User: The target is the potassium/proton antiporter regulatory subunit (CPA2 family) from Actinomycetes, or possibly one domain of it.

Target sequence: MNVEISSRVLPGIGVCQEIELRDEHRIGIVTRRTGLRDLVIYDEDGDGSALSIALTDDEANAVAEILGAPQLTSRLAALQMQAEGLIVEQLPIPHDSPYARRPLGDTQVRTLTGASIVAVLRRSAAIPSPTPDFVLMPGDLVVTVGTQDAVDQVAHILAGTLNPATNPATNPAPPPGTDHRPSG

Starting minibinder: SDAELLFYYLGQFLILQAQAKELRENGQMTAKDIATFRSKADNLVYALEGGDFDEMKKLVDEMYALLNRVRQ

In silico complex, binder last:
Amino acid sequence: MNVEISSRVLPGIGVCQEIELRDEHRIGIVTRRTGLRDLVIYDEDGDGSALSIALTDDEANAVAEILGAPQLTSRLAALQMQAEGLIVEQLPIPHDSPYARRPLGDTQVRTLTGASIVAVLRRSAAIPSPTPDFVLMPGDLVVTVGTQDAVDQVAHILAGTLNPATNPATNPAPPPGTDHRPSG
Amino acid sequence: SDAELLFYYLGQFLILQAQAKELRENGQMTAKDIATFRSKADNLVYALEGGDFDEMKKLVDEMYALLNRVRQ
Repeated sequence: MNVEISSRVLPGIGVCQEIELRDEHRIGIVTRRTGLRDLVIYDEDGDGSALSIALTDDEANAVAEILGAPQLTSRLAALQMQAEGLIVEQLPIPHDSPYARRPLGDTQVRTLTGASIVAVLRRSAAIPSPTPDFVLMPGDLVVTVGTQDAVDQVAHILAGTLNPATNPATNPAPPPGTDHRPSG
Repeated sequence: SDAELLFYYLGQFLILQAQAKELRENGQMTAKDIATFRSKADNLVYALEGGDFDEMKKLVDEMYALLNRVRQ
């Protein structure tokens, strides 16, 4: 459901724009006639208490950037839906993974499952569209797109669990890998 | 950066999936619309995997145009 923005003029001050959040919290932005902006957080109890923080233009722009472009990992989790077709999951490389310290291509994820690895998250960095020669490390999160079944199979491949007879690292006849990615 | 741009388009993919689900459940998409949308979504996943940002943009634009037409 869309959130309603209410606006009111504050005589002598500026314009206040407010929204009501889940759990009945309220926040607002006062844009003063000077152009300066205040972030206002209202007390949940409704006794009229408010926290007001004046923001410089640079600070307001930074807050807008953070709020309007939430952390991609948090956004993916919030938007992940068991919906039709394809899902996105972040799958860890365990410290004892058979693919730790090995190239991504050794996993043969696309060939065996149909899923695609579109990024790797390592510590504070994101590596987009990794090539098959990208070396996986313990603690990496591989961002995987596919059906629920395909993504579940990828999780088992990376962990070396569930069924050793179907694990590519232990199965004597994995399909030959083919790089279908366009090169830049 | 390329990482920010990739995750922007991955986010658009998820938003488009959610919007298409809603329209489909409301009975607003024909079987042809559903098949076309799925084909474009599959191609978008390939573009994401390959880092083809021009193709990502093209497909996202086409998918929004499809859903907007369905809504009128």

Reply: All structures, gains and losses discussed here are computed estimates, not measurements.

User: The first trial combines L6M, L10I and D42E. Binder Leu6 rests against target Pro128, Leu10 against Leu76 and Val88, and Asp42 grazes Leu86. Does this improve or worsen binding?

Reply: It greatly worsens predicted binding, leaving no reliable pose. Reshaping the leucines may spoil their hydrophobic fit, though the substitutions are not tested separately. The starting design remains the parent sequence, the best so far and the basis for further changes.

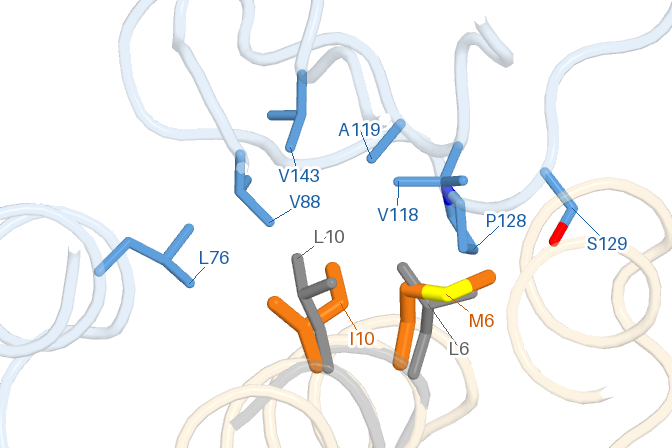
L10I and L6M overlaid on the parent's pose near target Val88 and Pro128, with old side chains gray, new ones orange and target residues blue. The close-ups each come from a single predicted structure, whose polar contacts are dashed; the text goes by what most predictions agree on, which may be fewer bonds.

User: Binder Leu14 contacts target Leu76, Leu79 and Val88, while Ile34 has no steady partner. Is binding preserved, improved or reduced following L14Q and I34V?

Reply: Greatly improved, by prediction, and this becomes the parent sequence. The binder shifts position, with Gln14 keeping only Val88 and Val34 brushing Glu84. The new placement may suit the target better, but the contacts alone don't explain the gain.

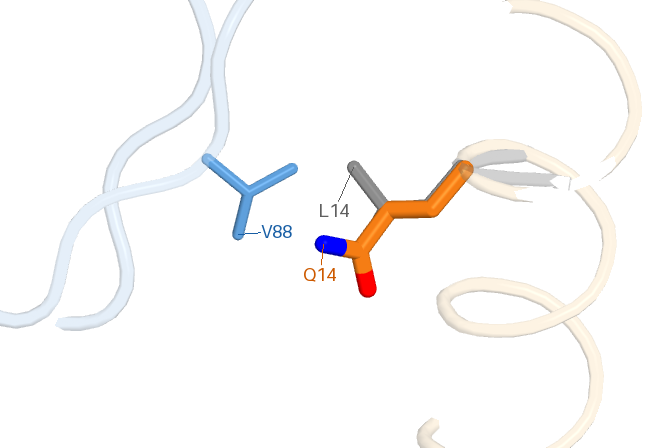
L14Q beside target Val88, with the old binder overlaid on the new pose.

User: Binder Leu10 now leans on target Val88. Give a verdict on L10F: tighter, looser or the same?

Reply: Much looser, as modelled, with no dependable placement. The rigid ring probably fits poorly where leucine nestles against the target's strand.

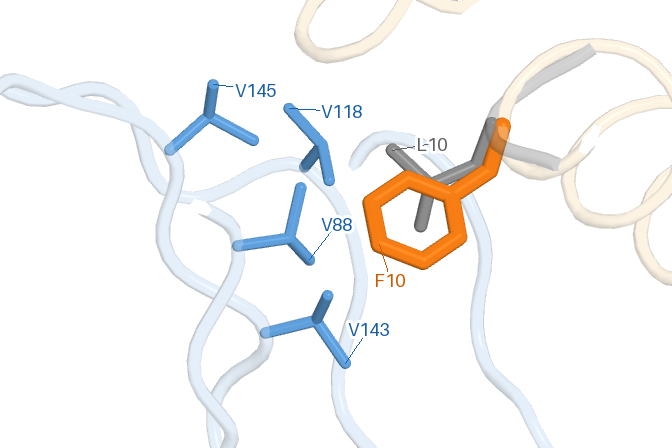
L10F overlaid on the parent's pose near target Val88 and Val118.

User: Binder Asp2 skims target Pro128, while Leu48 contacts Val118 and hydrogen-bonds through its backbone to Ser129. Do D2F and L48Q damage the interface?

Reply: Yes, predicted binding suffers badly, and the pose becomes uncertain. A polar amide is plausibly a poor partner for hydrophobic Val118, although Phe2 may contribute.

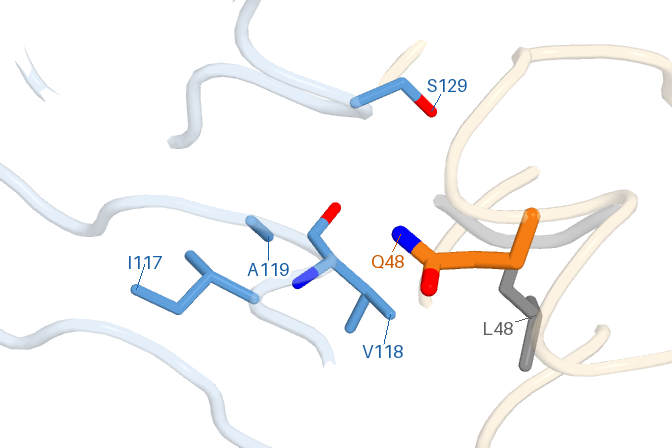
L48Q overlaid on the parent's pose near target Val118 and Ser129.

User: Binder Phe7 sits against target Ala119, Leu121, Ala126 and Val143. Glu49 forms a salt bridge with Arg110 and a hydrogen bond with Ser116. Do F7R and E49R help or hurt?

Reply: They hurt predicted binding severely, and no convincing complex emerges. Either could be responsible: Arg7 would bring charge into a hydrophobic patch, and Arg49 would face a like charge on target Arg110.

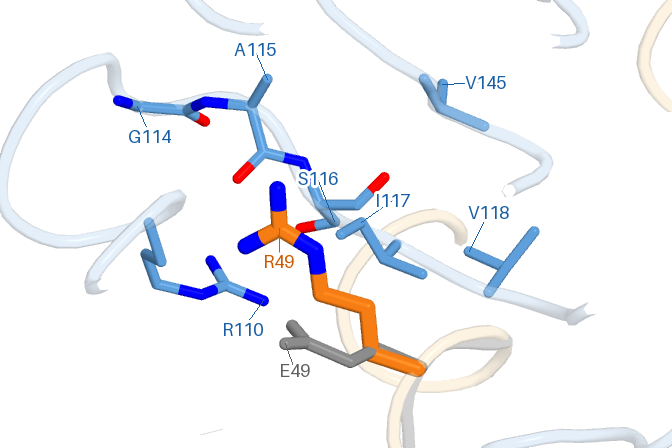
E49R overlaid on the parent's pose near target Arg110 and Ser116.

User: Binder Ala3 meets target Pro128, Leu10 meets Val88, and Arg38 lightly touches Glu84, Leu86 and Thr147. How does binding fare with A3I, L10I and R38Y?

Reply: It is predicted to drop sharply, without a trustworthy pose. Isoleucine branches close to the backbone and may crowd the first helix's contact face, but Tyr38 could equally be at fault.

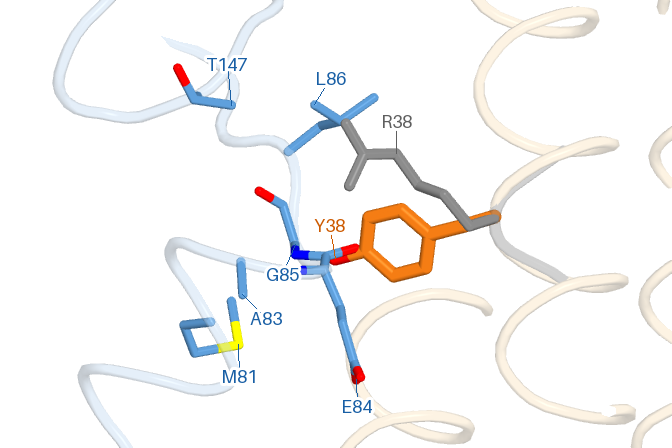
R38Y overlaid on the parent's pose near target Glu84, Leu86 and Thr147.

User: Binder Leu6 lies against target Pro128, Arg38 grazes the Glu84 loop, and Gly50 grazes Ser129. Tighter, looser or the same with L6I, R38K and G50D?

Reply: Looser, in the prediction. Ile6 keeps Pro128, which Asp2 also reaches, and Asp50 brushes Arg110 and Ser129. However, Lys38 has no steady partner and binder Phe13 loses Val145. Those losses may outweigh the additions.

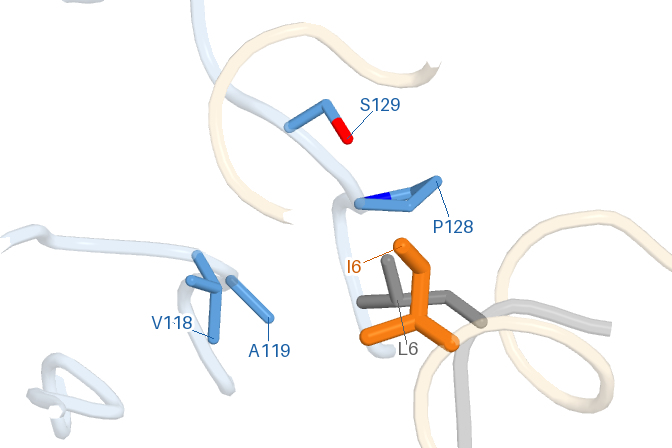
L6I beside target Val118 and Pro128.

User: Binder Lys21 and Glu25 have no steady partners, and Arg24 just reaches target Glu84. Do K21N, R24Y and E25Y harm the interface?

Reply: Yes, computed binding is far worse. Yet Tyr24 settles against target Ala77 and Met81, Tyr25 contacts Ala78 and hydrogen-bonds to Arg75, and Asn21 skims Met81 and Gln82. Binder Arg38 also engages Leu86 and the Glu84 backbone. These added contacts don't account for the loss.

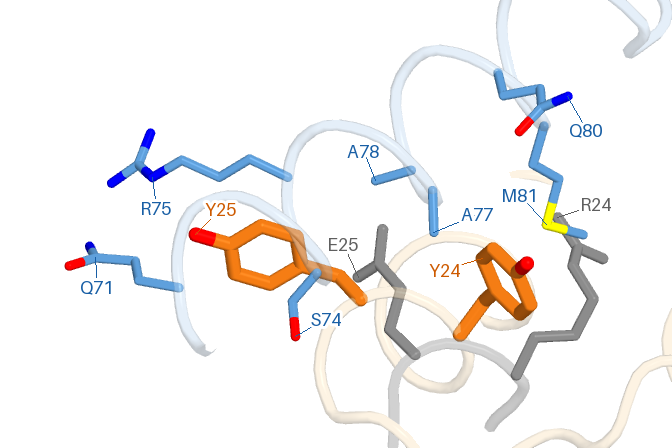
R24Y and E25Y near target Arg75, Ala77, Ala78 and Met81.

User: Binder Arg38 touches target Glu84, Leu86 and Thr147 only lightly. Does R38H alone improve or worsen binding?

Reply: It markedly worsens predicted binding. His38 contacts Ala83 instead. Arginine's reach and positive charge near Glu84 may matter more than its faint contacts suggest.

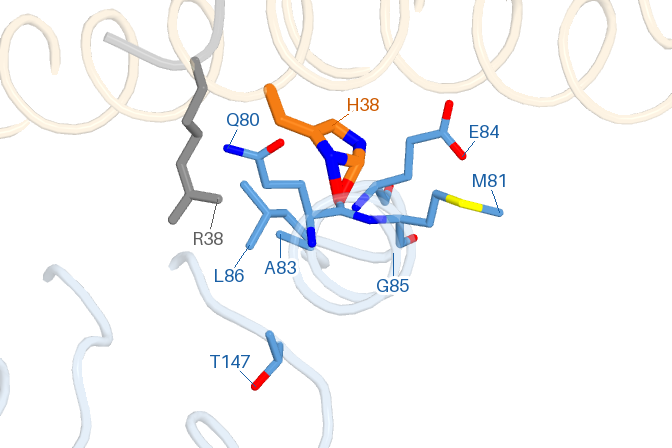
R38H near target Ala83, Glu84 and Leu86.

User: Binder Leu48 covers target Val118, with its backbone bonded to Ser129. Is binding preserved, improved or reduced after L48I?

Reply: Strongly reduced, by prediction, although Ile48 keeps both interactions. Binder Arg38 gains Gln82 and Leu86, and Glu49 gains a backbone bond to Ser129, but Ala3 loses Pro128 and Glu49 loses its packing against Ser116. Branching near the backbone may disturb how the helix sits.

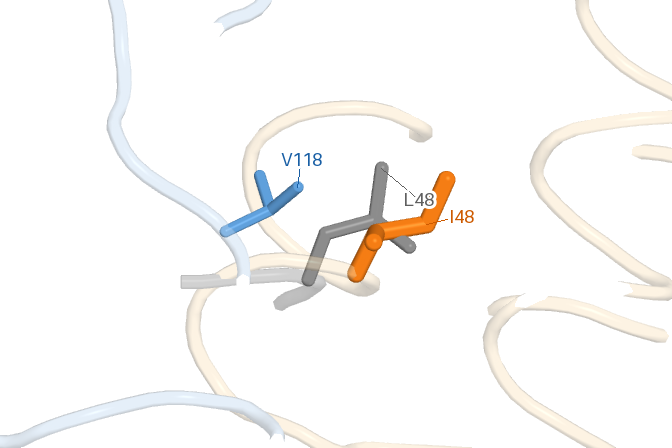
L48I beside target Val118.

User: Binder Val34 brushes target Glu84, and the Gly51 backbone hydrogen-bonds to Ser129. What is the verdict on V34M with G51P?

Reply: Much looser in the model, with no settled pose. Proline lacks a backbone NH and restricts the loop, so it could break the Ser129 bond. Met34's share is unknown.

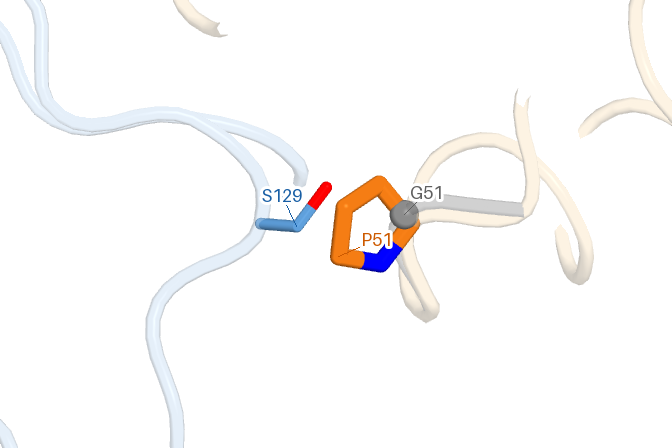
G51P overlaid on the parent's pose near target Ser129.

User: Binder Leu6 contacts target Pro128, while Lys21 and Thr30 lack steady partners. Do L6Y, K21V and T30S damage the interface?

Reply: Yes, expected binding falls steeply, and no placement is credible. Tyrosine may be too bulky beside Pro128, though the other substitutions could unsettle the binder's fold.

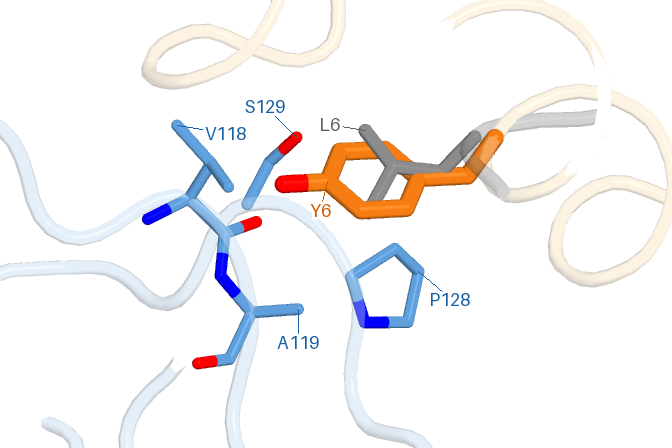
L6Y overlaid on the parent's pose near target Val118 and Pro128.

User: Binder Arg38 skims target Glu84, Leu86 and Thr147. Does R38F by itself help or hurt?

Reply: It hurts predicted binding badly, leaving the pose unresolved. As with histidine, a ring seems a poor substitute for a long, flexible, charged side chain.

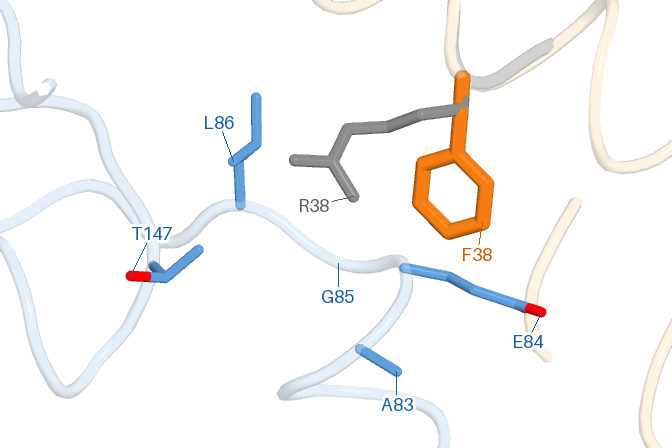
R38F overlaid on the parent's pose near target Glu84 and Leu86.

User: Binder Asp2 grazes target Pro128, Leu6 rests on it, and Arg38 borders the Glu84 loop. What happens to binding with D2I, L6Y and R38V?

Reply: It is greatly reduced in the prediction, with no reliable complex. This fits the earlier losses involving binder positions 6 and 38, without showing which matters here.

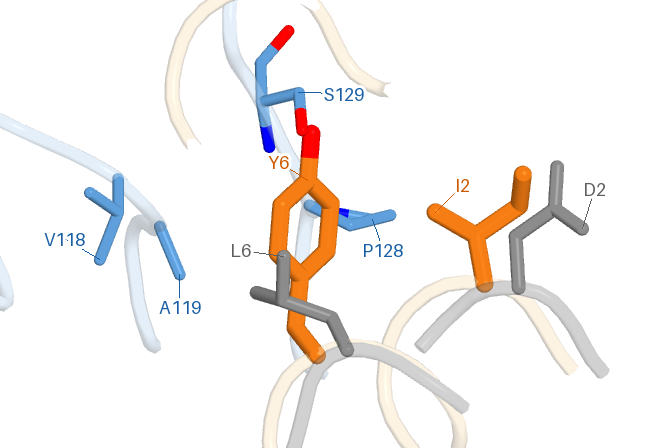
L6Y and D2I overlaid on the parent's pose near target Pro128 and Ser129.

User: Binder Lys32 and Ala41 have no steady partners, and Leu48 engages target Val118 and Ser129. Tighter, looser or the same with K32S, A41R and L48M?

Reply: Tighter, by prediction, making this the parent sequence. Arg41 hydrogen-bonds to the target's Glu84 backbone and lies along Leu86. Met48, hydrophobic and unbranched, keeps leucine's interactions, while Ser32 makes no steady contact. Arginine's added reach is a plausible cause, but no variant isolates it.

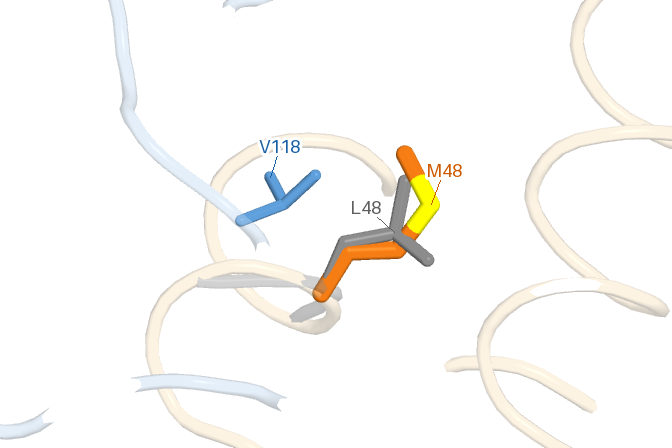
L48M beside target Val118.

User: Binder Phe13 contacts target Leu86, Val88 and Val145. Does F13M damage the interface?

Reply: No, it benefits predicted binding and becomes the parent sequence. Met13 keeps Leu86 and Val145 but releases Val88, while binder Leu6 and Leu10 gain Val118. Glu49 loses packing against Arg110 but retains the salt bridge. The slimmer, flexible side chain may let the helix settle better.

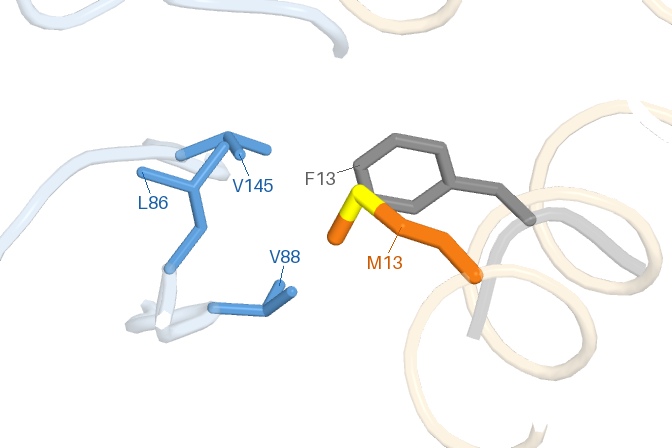
F13M among target Leu86, Val88 and Val145.

User: Binder Ala3 touches target Ala126 and Pro128, and Glu49 pairs with Arg110 and Ser116. Do A3I and E49I improve or worsen binding?

Reply: They worsen predicted binding greatly, and no dependable pose remains. Ile49 can form neither the salt bridge nor the side-chain hydrogen bond, and Ile3 may crowd a spot suited to alanine.

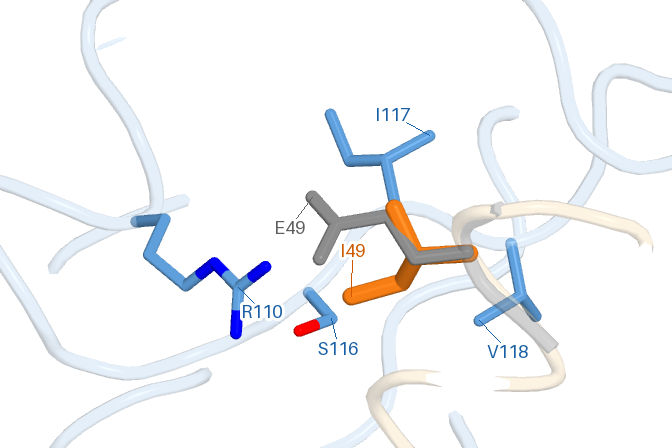
E49I overlaid on the parent's pose near target Arg110 and Ser116.

User: Which design comes out best?

Reply: The one carrying F13M, L14Q, K32S, I34V, A41R and L48M. It is predicted to bind far better than the start, with a confidently modelled interface.

Final sequence: SDAELLFYYLGQMQILQAQAKELRENGQMTASDVATFRSKRDNLVYAMEGGDFDEMKKLVDEMYALLNRVRQ

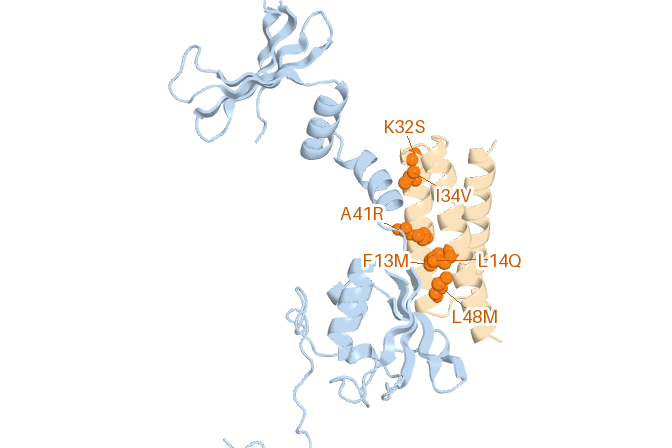
The final complex, with the target pale blue, the binder pale orange and side chains that differ from the start as orange spheres.

User: What does this target want from a binder?

Reply: The predictions favor a well-fitted hydrophobic face on the first helix. That means small Ala3 against target Ala126 and Pro128, Leu6 against Val118 and Pro128, Phe7 against Ala119, Leu121 and Val143, Leu10 against Val88 and Val118, and flexible Met13 against Leu86 and Val145. Polar Gln17 hydrogen-bonds to the Leu86 backbone.

On the second helix, they favor Arg38 near the target's Glu84 loop, Arg41 along Leu86, hydrophobic Val45 on Val145, methionine or leucine at 48 over Val118, and acidic Glu49 facing Arg110 and Ser116. The backbones of binder Met48 and Gly51 bond to Ser129, while Arg24, Val34 and Phe37 meet target Met81.

The clearest things to avoid, each tested alone, are phenylalanine at binder position 10, histidine or phenylalanine at 38, and isoleucine at 48. Combined substitutions also caution against bulk at 3 and 6, charge at 7, losing the acid at 49, and proline at 51. Extra contacts do not by themselves bring better predicted binding.